# Replacements in an antibody Fv against a Lar family protein

Target, the Lar family restriction alleviation protein of Massiliimalia timonensis: MKTNKLFSCPFCGGQAELKQVNVYGRCGYRVTCTKCHCSTNLIATGINILNNEEITTEVAQNRAVSLWQKRTKQSIIQKRC

Starting Fv: VH: QVQLVQSGAEVKKPGSSVKVSCKASGGTLSNSLVSWVRQAPGQGLEWMGWILPVNGNTNYAQKFQGRVIITADESSNTAYMELNSLKSEDTAVYYCAKIDVFKNGDGYFPNADALPIWGQGTMVTVSS VL: DIVLTQTPLSLPVSLGDQASISCRSSQSLLRSNGQDFFHWYLQKPGQSPKLLIYKVSNRESGVPDRFSGSGSGTDFTLKISRVEAEDLGVYFCSQAGSGYRYTFGAGTKLELK

All structures and binding changes here were computed, not observed in experiments. Numbering is sequential along each chain. Binder residues carry VH or VL, and unlabelled residues belong to the target.

The site centred on a largely hydrophobic stretch from L42 to L50, flanked by V23, Y24, R26, E54 and I55. CDR-H3 lay along it, combining side-chain packing with backbone hydrogen bonds. I49 was surrounded by VH L33, VH W50, VH P110 and VL Y100. Each candidate was made from the parent sequence, meaning the best design up to that point.

## VH F102I and VH N111K

In CDR-H3, VH F102 rested against V23, Y24, L42 and A44, and VH N111 against Y24. Swapping in isoleucine and lysine left a weaker predicted binder. No reliable pose emerged, and the loss of a ring could not be separated from the addition of a charge.

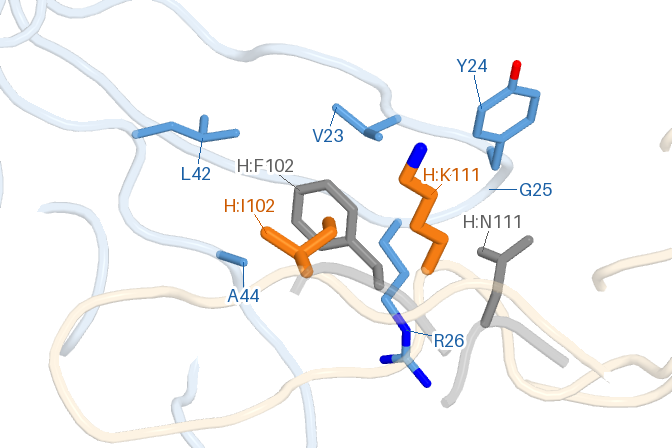
VH F102I and VH N111K are shown near V23, Y24, L42 and A44, with old side chains gray, new ones orange and target residues blue. These views use one predicted model apiece and draw its polar contacts as dashes; some don't hold up in repeat predictions, and the text doesn't count them.

## VL N33L

VL N33, in CDR-L1, only grazed E54. Compared with the parent sequence, the leucine candidate showed a gain in predicted affinity and was carried forward. The leucine packed against T56, while VH F102 picked up R26. A nonpolar side chain may have suited this edge better than an amide with no hydrogen bond to the target.

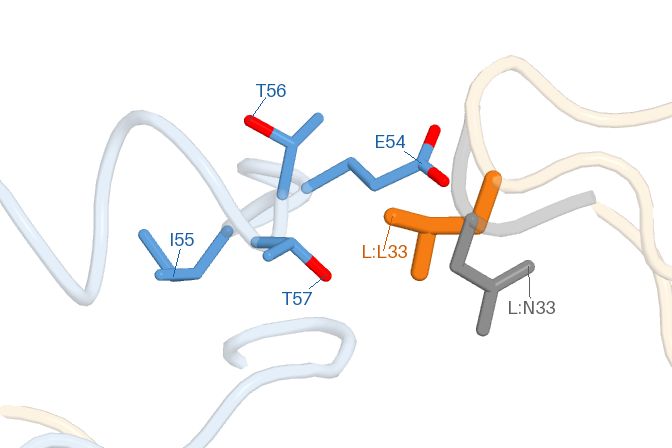
VL N33L is shown with E54, I55, T56 and T57.

## VH F102L, VH F109P and VL S98V

VH F102 contacted V23, Y24, R26 and A44, while VH F109 covered G46, I47, N48 and I55. VL S98, in CDR-L3, brushed N52. According to the prediction, this candidate bound far worse than the parent sequence. Its placement was uncertain. Proline removes a backbone NH as well as the aromatic surface and may have distorted CDR-H3, although it was not tested alone.

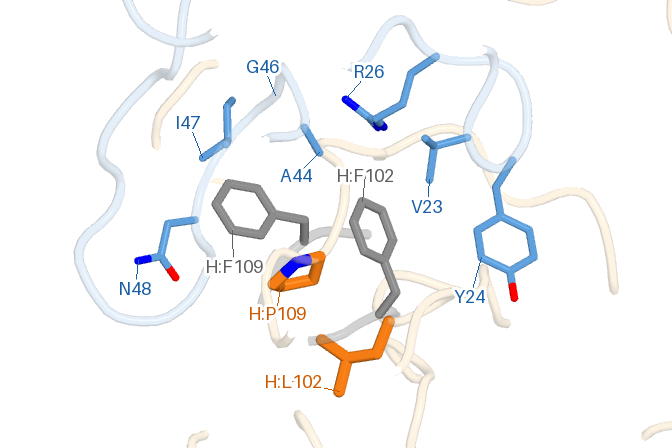
VH F109P and VH F102L are overlaid on the earlier pose, near V23, Y24, I47 and N48.

## VH P110I and VL F37Y

VH P110 touched I49 and hydrogen-bonded through its backbone to R26, while VL F37, in CDR-L1, lay against I47. Set against the parent sequence, the candidate's modelled binding was far inferior. No dependable complex resulted. Losing proline's rigidity or placing a hydroxyl beside I47 could each have contributed.

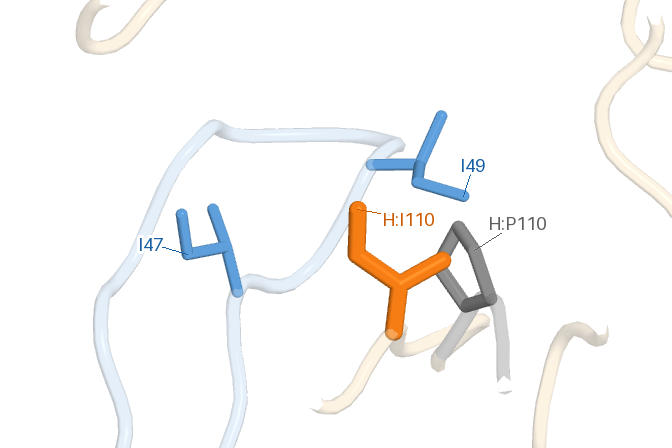
VH P110I is shown with I47 and I49.

## VH N55A and VL S98G

VH N55, in CDR-H2, scarcely reached L50, and VL S98 brushed N52. The replacements were roughly neutral for predicted affinity and were not kept. Alanine made no lasting contact, and glycine still grazed N52. VH L52, VH V101 and VH Y108 gained packing against I49, while VH F102 lost R26. Both original side chains appeared dispensable.

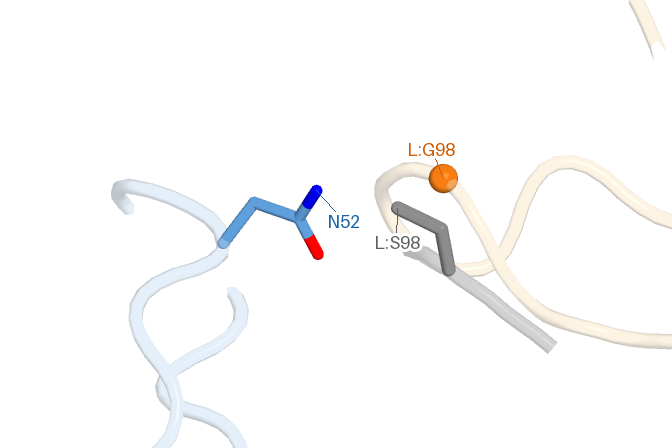
VL S98G is shown beside N52.

## VH L33F, VH L52Q and VH F109I

VH L33, in CDR-H1, pressed against I49, and VH L52, in CDR-H2, skimmed I49 and L50. VH F109 covered G46 to N48 and I55. Introducing all three replacements produced a much weaker predicted binder. It could not be placed with confidence. Extra bulk and polarity around I49, or loss of the flat ring across the strand, were plausible causes.

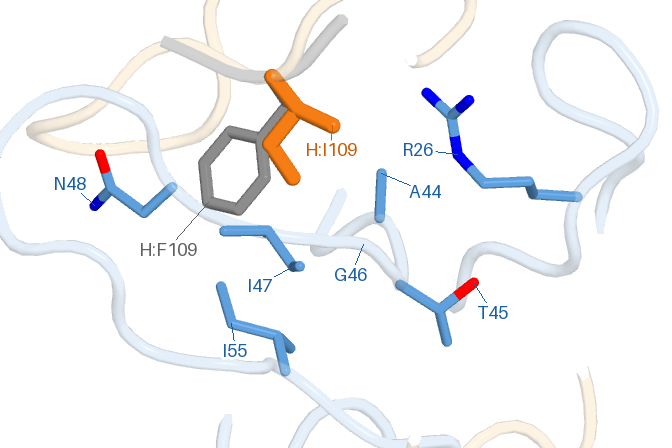
VH F109I is shown with R26, A44 to N48, and I55.

## VH Y108A and VL S98T

VH Y108 hydrogen-bonded through its backbone to N48 and the I49 backbone, and leaned on L50. VL S98 lightly touched N52. Relative to the parent sequence, the candidate lost predicted affinity. Alanine kept both bonds and the L50 contact, and threonine reached I47. Elsewhere, VH F102 lost R26 and VL Y100 lost I47. These contacts did not clearly explain the decline, though the tyrosine ring may have supported the loop.

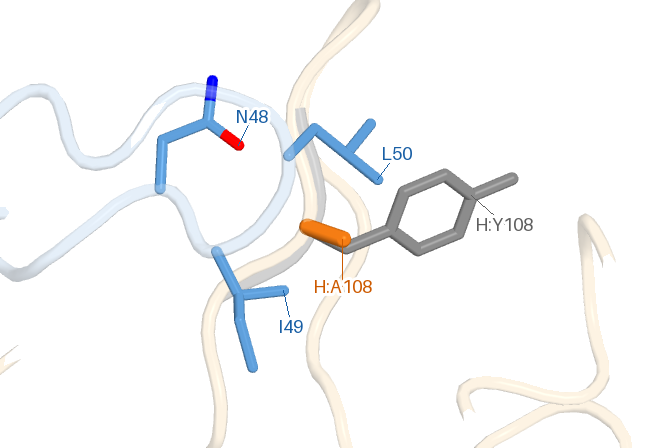
VH Y108A is shown with N48, I49 and L50.

## VH F109Y and VH D113I

VH F109 sat over G46 to N48 and I55, whereas VH D113, also in CDR-H3, had no consistent target contact. The prediction had this candidate binding worse than the parent sequence. Its geometry was unresolved. Burying a hydroxyl may have been costly, or the aspartate may have helped shape the loop.

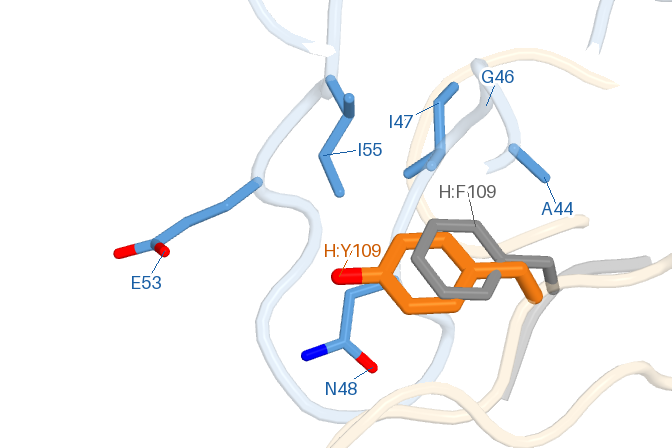
VH F109Y is shown with G46, I47, N48, E53 and I55.

## VH W50L and VH Y108N

VH W50, in CDR-H2, flanked I49, and VH Y108 engaged N48, I49 and L50. When candidate and parent sequence were compared, the candidate's computed binding was much poorer. No trustworthy pose was found. Removing two large aromatics probably reduced the cover over I49 and L50.

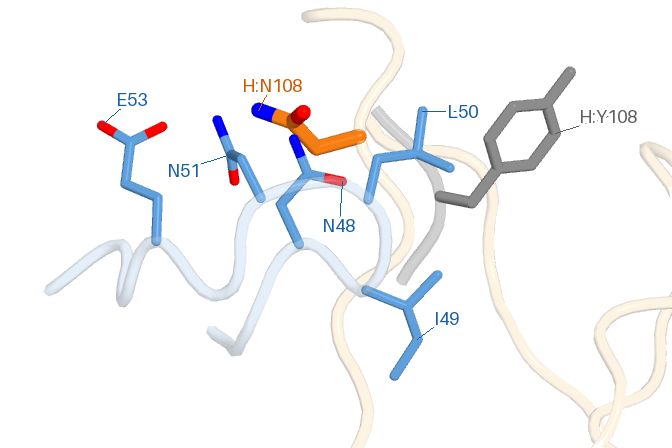
VH Y108N is overlaid on the earlier pose, near N48 to N51 and E53.

## VH G107E, VH Y108H and VL L33D

VH G107, in CDR-H3, grazed N48, VH Y108 ran along N48 to L50, and VL L33 met T56. Together the replacements sharply reduced predicted affinity. The binding mode was uncertain. Two new acidic groups may have been poorly tolerated near a target segment bearing E53 and E54.

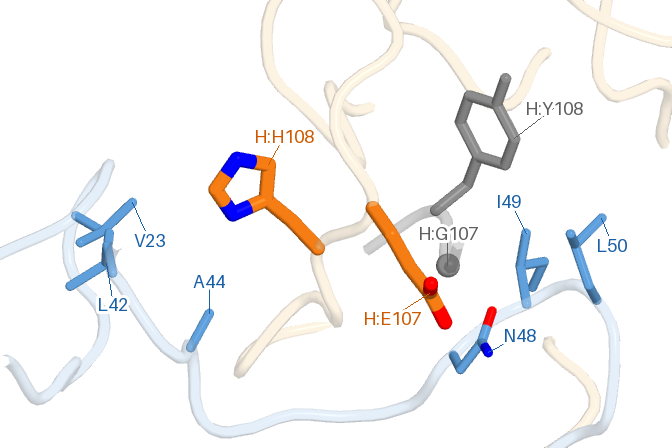
VH Y108H and VH G107E are overlaid on the earlier pose, with A44, N48, I49 and L50.

## VH N104M and VH P110D

VH N104, in CDR-H3, hydrogen-bonded to the backbone of L42 and A44, and VH P110 contacted R26 and I49. Putting in methionine and aspartate left a far weaker binder in the prediction. No convincing complex was obtained. Methionine cannot reproduce an amide's hydrogen bonds, and aspartate would bring charge beside I49, so either could have hurt.

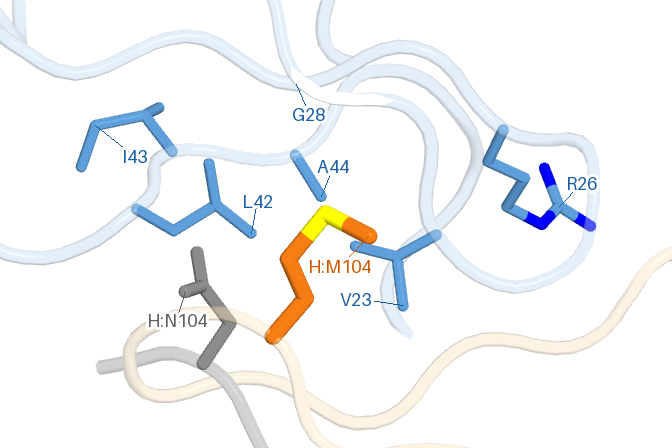
VH N104M is shown with V23, R26, L42, I43 and A44.

## VH G107I, VL S98R and VL G99L

VH G107 skimmed N48. In CDR-L3, VL S98 brushed N52 and the VL G99 backbone hydrogen-bonded to it. Next to the parent sequence, the candidate showed a large loss of computed affinity. Its contacts could not be assigned reliably, but three bulky side chains may have crowded the interface or strained the loops.

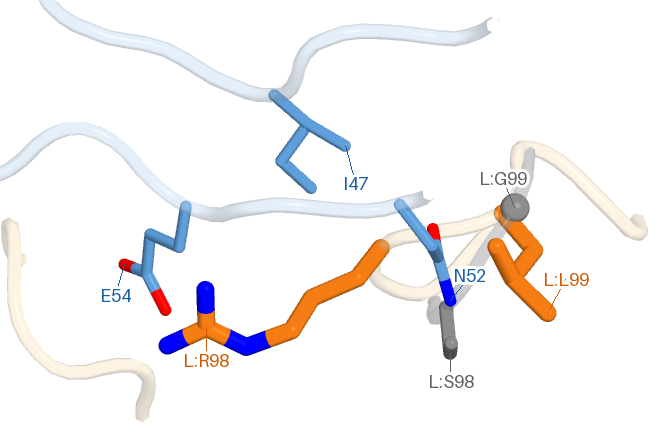
VL S98R and VL G99L are overlaid on the earlier pose, near I47, N52 and E54.

## VL F37L

VL F37 lay against I47. By the prediction, the leucine candidate bound about as well as the parent sequence, which was retained. Leucine hardly reached I47, and VL L33 lost T56. Neither contact therefore seemed essential, which cast doubt on T56 packing as the reason for the earlier VL N33L result.

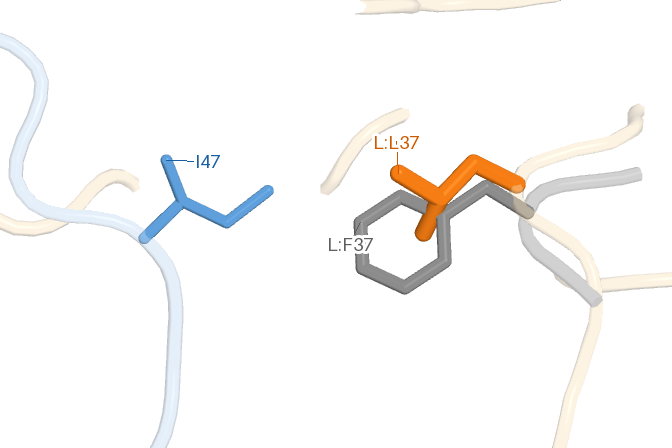
VL F37L is shown beside I47.

## VH N104T, VL L33H and VL G99Q

VH N104 bonded to the L42 and A44 backbone, VL L33 touched T56, and VL G99 bonded to N52. Weighed against the parent sequence, the candidate's predicted binding was inferior. Threonine and glutamine kept only glancing contacts, histidine had no stable one, and VL S32 lost its bond to E54. VH F109 gained A44 and VL S98 gained I47, but this packing apparently did not offset the missing hydrogen bonds.

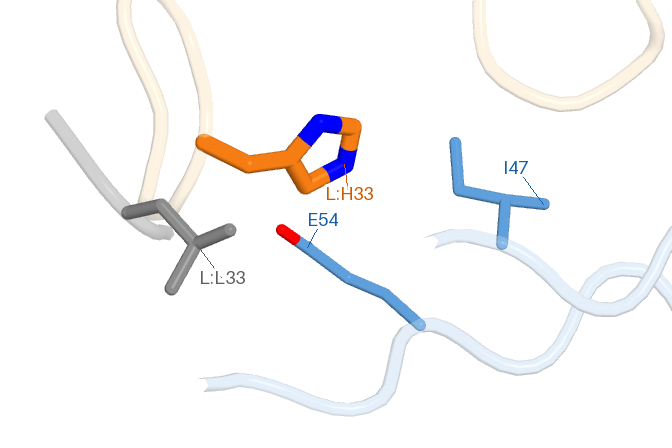
VL L33H is shown near I47 and E54, with the old binder overlaid on the new pose.

## VH G107N and VL Y100V

VH G107 grazed N48, and VL Y100, in CDR-L3, packed against I47 and I49. The replacements enhanced predicted affinity, and both entered the parent sequence. Asparagine packed against N48 and hydrogen-bonded to it, while valine only brushed I49. VH F109 gained A44 and T45, VH F102 lost R26, and VL L33 lost T56. A small neutral amide plausibly complemented N48, though its effect was not isolated.

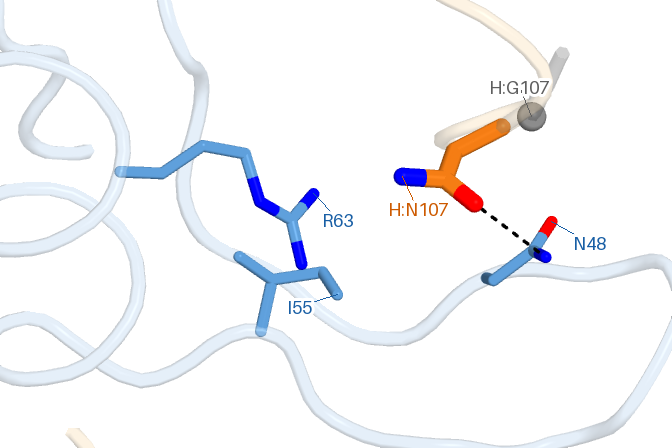
VH G107N is shown with N48, I55 and R63.

## VH F102H, VL G34R and VL S98G

VH F102 contacted V23, Y24 and A44, VL G34 in CDR-L1 had no persistent contact, and VL S98 brushed N52. Swapping in these three residues gave a stronger predicted binder, and all were kept. Histidine held V23 and Y24, arginine packed against I47, glycine grazed I47, and VH N104 gained I43. Histidine may have preserved ring packing while arginine's long chain added cover, but their shares were unknown.

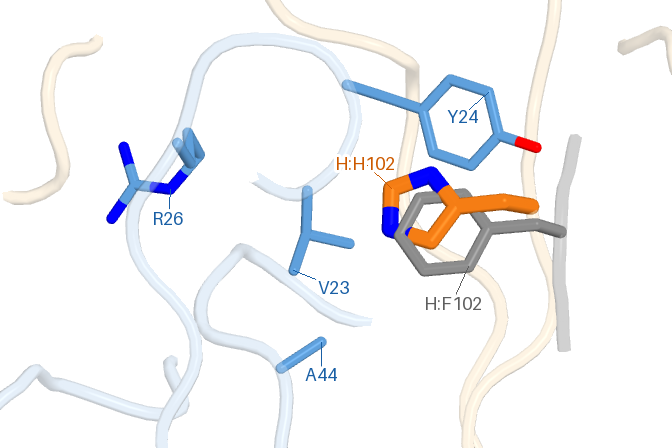
VH F102H is shown with V23, Y24, R26 and A44.

## The resulting design and the target's preferences

Best sequence overall: VH: QVQLVQSGAEVKKPGSSVKVSCKASGGTLSNSLVSWVRQAPGQGLEWMGWILPVNGNTNYAQKFQGRVIITADESSNTAYMELNSLKSEDTAVYYCAKIDVHKNGDNYFPNADALPIWGQGTMVTVSS VL: DIVLTQTPLSLPVSLGDQASISCRSSQSLLRSLRQDFFHWYLQKPGQSPKLLIYKVSNRESGVPDRFSGSGSGTDFTLKISRVEAEDLGVYFCSQAGGGVRYTFGAGTKLELK

It carried VH F102H, VH G107N, VL N33L, VL G34R, VL S98G and VL Y100V. Its predicted binding was far better than that of the starting Fv, with moderate confidence in the interface. In this complex, VH A112 and VH D113 made backbone bonds to Y24, and VL L33 lay against R26.

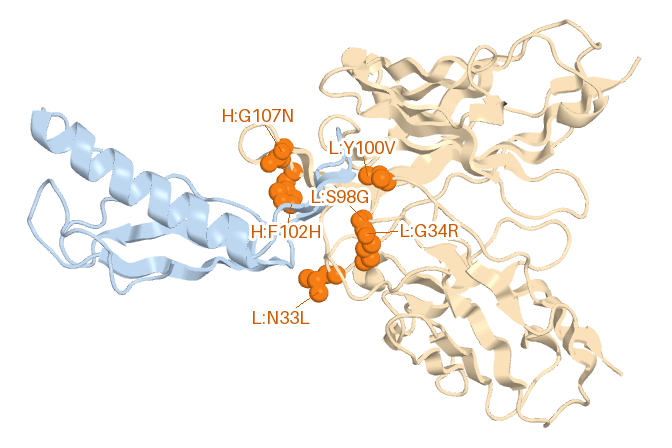
The whole final complex is shown with the target pale blue, the binder pale orange and side chains changed from the start as orange spheres.

The predictions favored a CDR-H3 that followed the target backbone, with VH Y108 bonding to N48 and I49, phenylalanine at VH 109 spanning A44 to N48 and I55, and proline at VH 110 beside I49. They also favored hydrophobic cover of I49 by VH L33 and VH W50, asparagines at VH 104 and VH 107 for hydrogen bonding, and a ring at VH 102 against V23 and Y24. At the edge, leucine was preferred at VL 33, the only gain isolated to one replacement, and arginine at VL 34 was accommodated over I47.

The changes to avoid, judged only from combined replacements, were substitutions at VH 108 to 110, loss of the VH 104 amide, new acidic groups at the interface, and bulk at VL 98 and VL 99.